Reshaping an antibody interface on a macrophage migration inhibitory factor homolog

The antibody Fv covers a mixed surface on the macrophage migration inhibitory factor homolog from Diadema, where helices bearing acidic, basic and leucine side chains meet loops containing lysine, proline and valine. All structures here are computed, and every effect on binding is a prediction drawn from them, not a measurement.

Target sequence: MPTAIVTTNAPRDQFSPSFLPSTVRLISDLLDKPFKGIAVILRNDVAMDVYHAGDHVVWIRMIGVGDFADDKRNDEYVSKITQHVSEDTGIPCDLISVSLQDISPTQVGFVDGELALDRIRRRKVKKEEEEMRSSIIGPFL

Starting Fv: VH: QVQLQQPGSELVRPGASVKLSCKASGYYFDFQLIHWVKQRPGQGLEWIGNIYPLYEDTNYNEKFKRKATLTVDTSSNTAYMELSSLTSEDSAVYFCTVNRGDYWGQGTSVTVSS VL: DVVMTQTPLSLPVSLGDQASISCRSSQSLLSSSGFSRVHWYLQKPGQSPKLLIYKVSNRESGVPDRFSGSGSGTDFTLKISRVEAEDLGVYFCSQSNYQPYTFGGGTKLEIK

Predicted structure:
């Protein structure tokens, strides 16, 4: 985490070959996050019922864990992500929409290999400790 | 409200090691880089390195790579920096900071008596 | 390492004066994403540094509008339009474009 999901009716070749890695670097710079665990997903050629017939539009959802609590910083994130996509694709900024979403760390459904492994180990150790205490005391806990 | 709690001072002997703590609250500890910064009396600031608690990934300033070891305990929301083979040049205030410098601990003054 | 050179080292002022502090980097500061990650801090005696300006020109929440930052490439400036007593202290610039991250040597803003 964080994750950016870029959804568009535009074709893949409207985006530069380097769009995915350049967007990872942008998110790393904006949020002060290591590259590890940043995901960028491009969903191109999506069927969309768009208000502007014939136009290419882009919808971007940014998902983080406590990353979007500061309104002033959020303004920077939206502005820079919008500008980045517009410069890469030539799509006007007013056809690009950004949504920022914070989720709870207890509700993280996004998994990478090391993140999932580290969380599973910590949770497994705590669960084994709880089961051992329950086993000693019996079913009346 | 983000808070970073550091001990006020440590008095240590040359050649020993010291482990400095930085206890965090008010934000999701696992998901923010924690940086450590050194300030010698009357001098500027030096970046030591950082750690990302979720992965325990570290980056070090080469000057400190053999001096400092950064670790975390995610169960207690505490970051640690261990300084080894202490000399008088290690006498300084050491800060932890998060959120690109928005929040700083009050600093731990380390004095290496010689 | 990127060297950040601050000038002046000491800046005596009268209250109400305009103050200007310069920070020059030994190489151009521009990330692959096009950001100059140059930041400005104020440190008062016995206190931690406090962030004033991030990424050249962005004022941190709660920082008065008399503080402004500007610059590009290798040359960066912090300006205080009307110095107040609470503005006295040591100012540091920093860069976080390239590891190791580095700080300027500091500028002491003090009363004449």

Numbering is sequential along each chain. Initially, the heavy chain covers the target loops around Lys33 and Val65, the light chain lies along the helix bearing Leu26 and Asp29, and both reach target Asp32 and Arg73. Each variant is compared with the working design, the best so far.

Light-chain S31T, in CDR-L1, leaves predicted binding about the same. The serine hydrogen-bonds to target Asp29, whereas the threonine finds no stable partner. That bond appears dispensable, perhaps because light-chain Ser33 also engages Asp29.

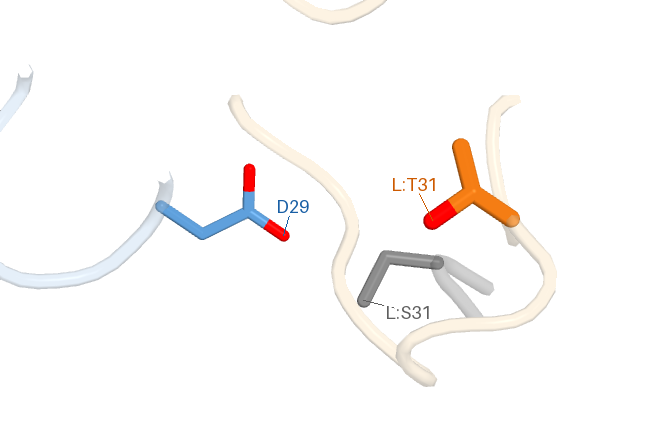
Light-chain S31T beside target Asp29, with the old side chain gray, the new one orange and target residues blue. Dashes in these pictures mark polar contacts in a single prediction; some don't hold up in repeat predictions, and the text doesn't count them.

Incorporating heavy-chain D30E and D102V is not expected to alter affinity appreciably. Neither acid at position 30 holds a steady contact. In CDR-H3, valine gives up the aspartate's salt bridge and only grazes target Arg73, a loss perhaps cushioned by light-chain Glu60, which also pairs with that arginine.

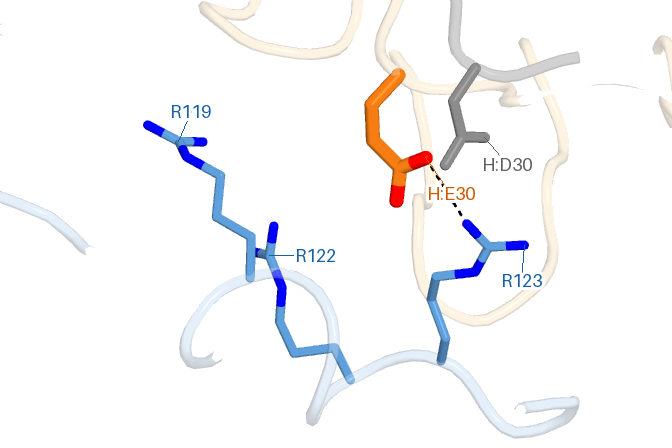
Heavy-chain D30E with target Arg119, Arg122 and Arg123.

With heavy-chain F31I and Y52W in place, predicted binding falls. In CDR-H1, isoleucine keeps the backbone hydrogen bond to target Lys33 and the contact with Val65, but loses Pro105. In CDR-H2, tryptophan adds target Gly37 to the tyrosine's contacts with Lys33 and Pro34, and the pose shifts. Either shorter reach or added bulk could be responsible.

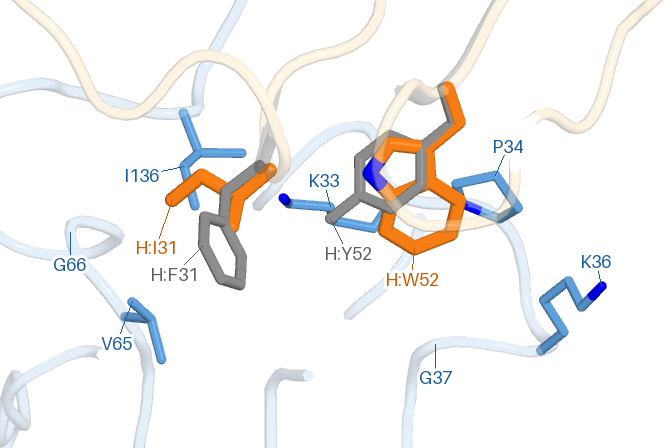
Heavy-chain F31I and Y52W near target Lys33, Pro34, Gly37 and Val65, with the old binder laid onto the new pose.

On this prediction, heavy-chain F31I with R100E would make binding far weaker. No reliable pose emerges, so only the former contacts can be read. Heavy-chain Arg100 lies against target Asp32 and hydrogen-bonds to Tyr77 and the Leu30 backbone. Glutamate cannot donate those bonds and might repel Asp32, although the loss of the Phe31 ring may also contribute.

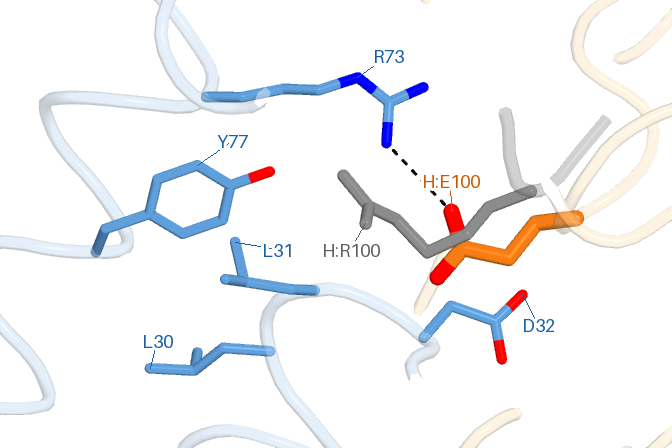
Heavy-chain R100E with target Leu30, Asp32, Arg73 and Tyr77.

When heavy-chain Y55W and light-chain Y54H are modeled, the complex is essentially unaffected. Tryptophan extends the tyrosine's packing on target Lys36 and Gly37 to Pro34. The framework histidine stays against target Arg73 and adds a hydrogen bond to Glu76. Losses elsewhere, including the contact of heavy-chain Phe31 with target Pro105, may offset these gains.

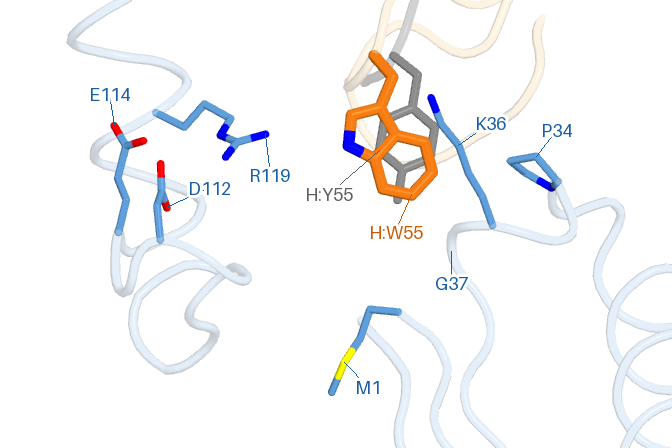
Heavy-chain Y55W with target Pro34, Lys36 and Gly37.

For heavy-chain Y55I alone, predicted affinity is effectively unaltered. Isoleucine keeps target Lys36 but no longer reaches Gly37, suggesting that this position needs no aromatic ring.

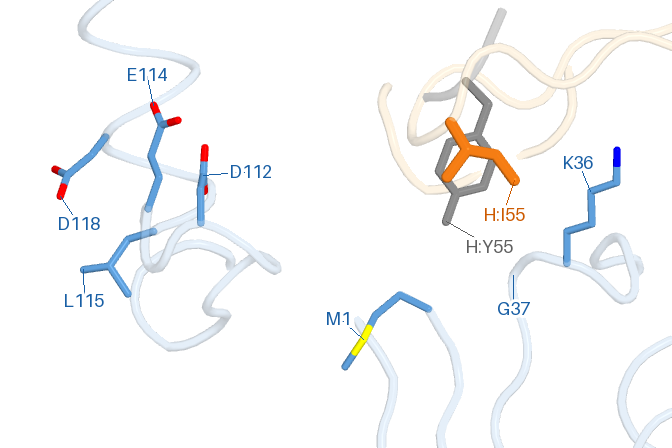
Heavy-chain Y55I with target Lys36 and Gly37.

Heavy-chain Y52V with light-chain K55A merits attention because it severely impairs predicted binding. The mutations remove a ring lying on target Lys33 and Pro34 and a CDR-L2 salt bridge to Glu76. The model finds no dependable pose, and the two losses cannot be separated. The starting Fv remains the working design.

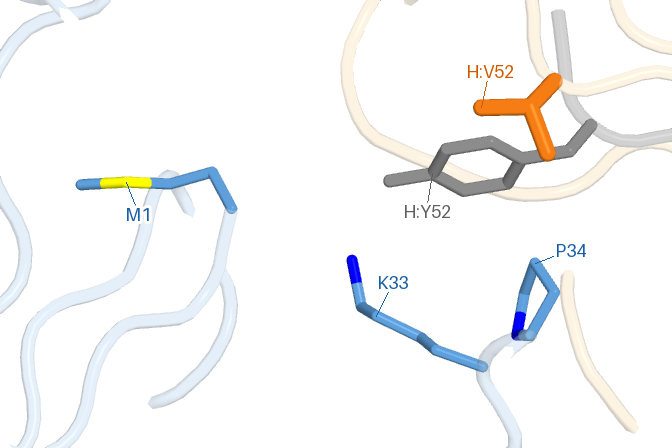
Heavy-chain Y52V with target Lys33 and Pro34.

Incorporating light-chain R37M is predicted to boost affinity. The CDR-L1 arginine forms a salt bridge with target Asp32 and a hydrogen bond to the Asp29 backbone; methionine simply packs against Asp29. Meanwhile, heavy-chain Leu33 gains contact with target Lys33 and Pro34. Since heavy-chain His35 and Arg100 already attend to Asp32, a neutral chain may fill this space without the cost of burying another charge. This variant becomes the working design.

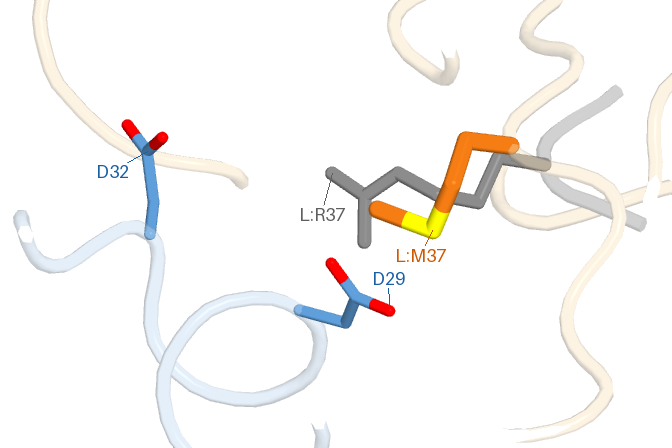
Light-chain R37M with target Asp29 and Asp32.

With light-chain S31T and N97S in place, predicted binding rises. This time threonine preserves the hydrogen bond to target Asp29 and also rests on Arg25. In CDR-L3, where asparagine had no lasting contact, serine bonds to Arg25 through its backbone. Light-chain Ser32 and Ser33 also gain packing on this helix, suggesting a closer fit. S31T alone was neutral earlier, but the background has changed, so neither mutation can take sole credit. Both are carried forward.

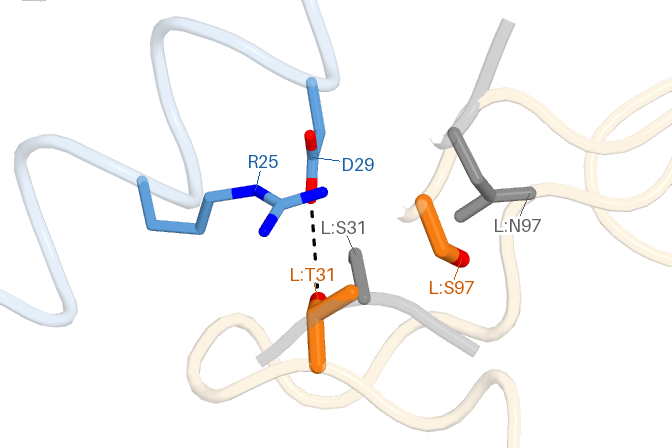
Light-chain S31T and N97S with target Arg25 and Asp29.

On this prediction, heavy-chain H35T with Y52F would make binding weaker. The shorter threonine loses the histidine's hydrogen bond to target Asp32. Phenylalanine keeps the ring on target Pro34 and also touches Lys33. The lost bond is a plausible cause, though the missing tyrosine hydroxyl cannot be excluded.

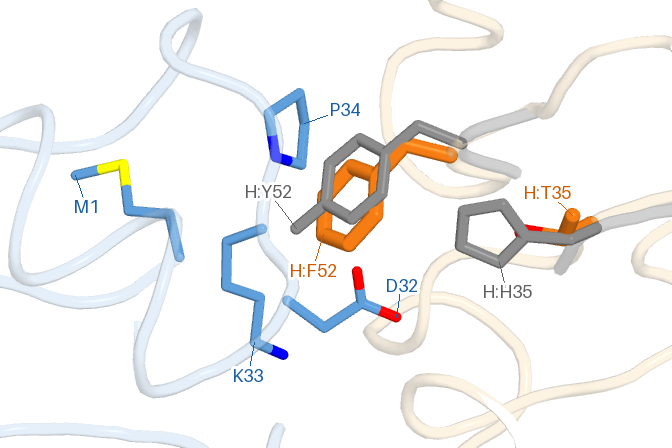
Heavy-chain Y52F and H35T with target Asp32, Lys33 and Pro34.

When light-chain T31V and S33Y are modeled, the complex is about as stable as before. Valine keeps target Arg25 but has no hydroxyl for Asp29. Tyrosine retains the serine's bond to Asp29 and spreads its packing to that residue and His84. The broader coverage brings no net gain, and neither mutation is kept.

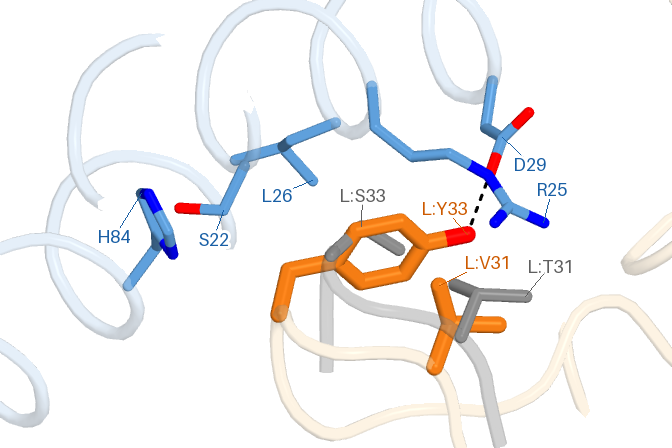
Light-chain S33Y and T31V with target Arg25, Leu26, Asp29 and His84.

For light-chain Y54A with K55L, predicted affinity is improved. Alanine abandons the tyrosine's packing on target Arg73 and Glu76. Leucine gives up the lysine's contact with target Leu30 and salt bridge to Glu76, and packs on Lys80, while removing a positive charge near Arg73. Heavy-chain Asn99 now hydrogen-bonds to Arg73. Less crowding and repulsion may let CDR-H3 engage that arginine, though the contributions are not isolated. Both mutations join the working design.

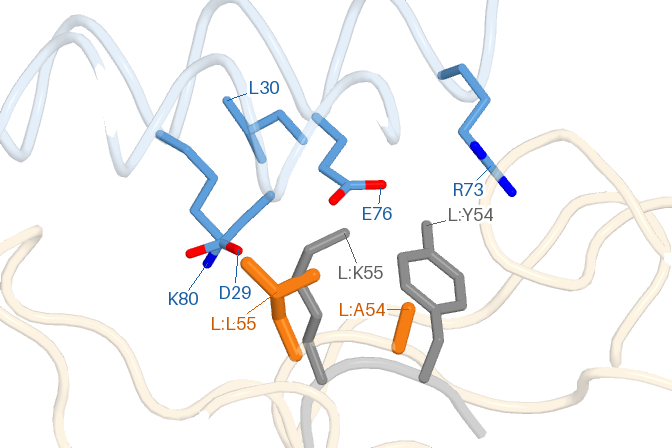
Light-chain K55L and Y54A with target Leu30, Arg73, Glu76 and Lys80.

Heavy-chain F31Y with light-chain S33A is instructive because it scarcely moves predicted binding. Tyrosine retains target Lys33, Val65 and Ala116 but loses Pro105 and Phe110; the contacts do not explain why this costs so little. Alanine reproduces the serine's packing on target Leu26 and backbone bond to His84, neither of which needs a hydroxyl.

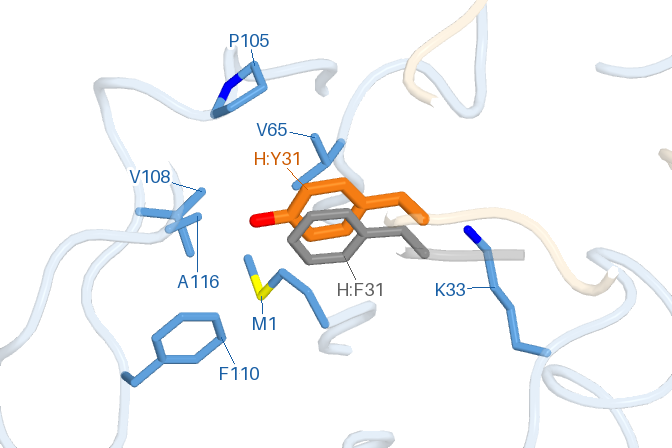
Heavy-chain F31Y with target Lys33, Val65, Pro105, Phe110 and Ala116.

Incorporating heavy-chain L54G and N99R is expected to leave affinity much as it is. Glycine loses the leucine's packing on target Phe110 and Arg119, while arginine trades a side-chain hydrogen bond to target Arg73 for a like-charge approach. Both retain their backbone bonds, and new bonds from heavy-chain Gln32 to the target backbone at Leu31 and Asp32 may compensate.

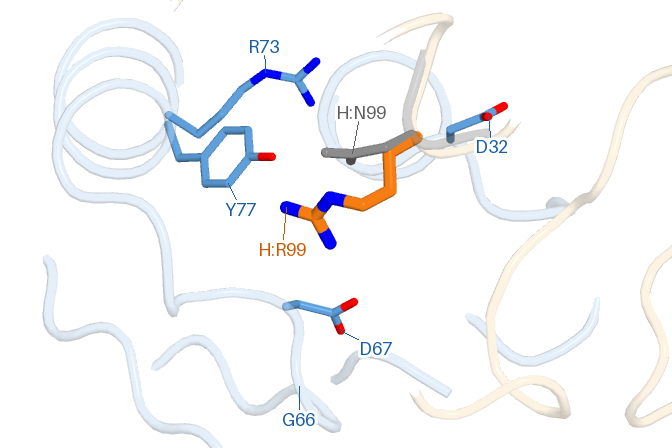
Heavy-chain N99R with target Asp32, Asp67 and Arg73.

With heavy-chain L33Y and N99G in place, predicted binding falls. Tyrosine covers target Asp32, Lys33 and Pro34 just as leucine does, but glycine loses the bonds to Arg73 and only brushes Asp32. Heavy-chain His35 and Arg100 also lose packing on Asp32. Added bulk or a more flexible CDR-H3 could be disturbing this central site.

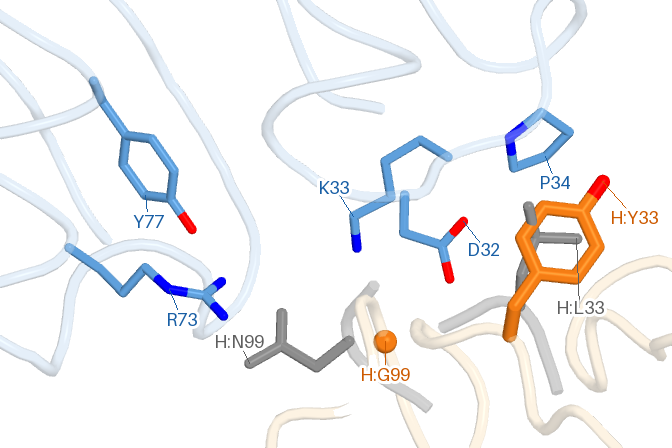
Heavy-chain L33Y and N99G with target Asp32, Lys33, Pro34 and Arg73.

The best design overall carries light-chain S31T, R37M, Y54A, K55L and N97S, with the heavy chain unchanged. Its interface is confidently modeled, and its predicted binding is far better than at the start.

Final Fv: VH: QVQLQQPGSELVRPGASVKLSCKASGYYFDFQLIHWVKQRPGQGLEWIGNIYPLYEDTNYNEKFKRKATLTVDTSSNTAYMELSSLTSEDSAVYFCTVNRGDYWGQGTSVTVSS VL: DVVMTQTPLSLPVSLGDQASISCRSSQSLLTSSGFSMVHWYLQKPGQSPKLLIALVSNRESGVPDRFSGSGSGTDFTLKISRVEAEDLGVYFCSQSSYQPYTFGGGTKLEIK

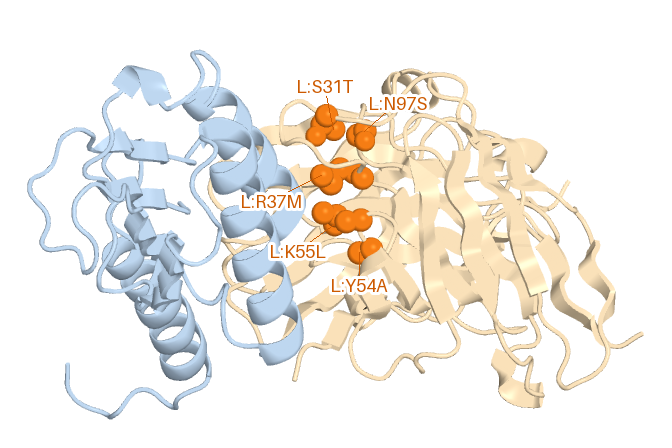
The final complex, with the target pale blue, the binder pale orange and side chains that differ from the start as orange spheres.

The predictions favor a heavy chain that surrounds target Asp32 with hydrogen-bond donors, His35 and Arg100, and sets Leu33 and Tyr52 against target Pro34. They also favor an aromatic ring at heavy-chain position 31 over target Val65, and a residue at 99 whose backbone can bond to target Arg73. Isoleucine at heavy-chain 31, replacement of Tyr52, glutamate at 100, threonine at 35, and tyrosine at 33 with glycine at 99 are best avoided, although each was tested only in a pair.

On the light chain, the models favor neutral side chains: methionine at 37 against target Asp29, alanine at 54 with leucine at 55 near target Lys80, and threonine at 31 with serine at 97 beside target Arg25. Heavy-chain position 55 and light-chain position 33 tolerate varied sizes. Across this charged surface, a close fit appears to matter more for predicted binding than keeping every salt bridge.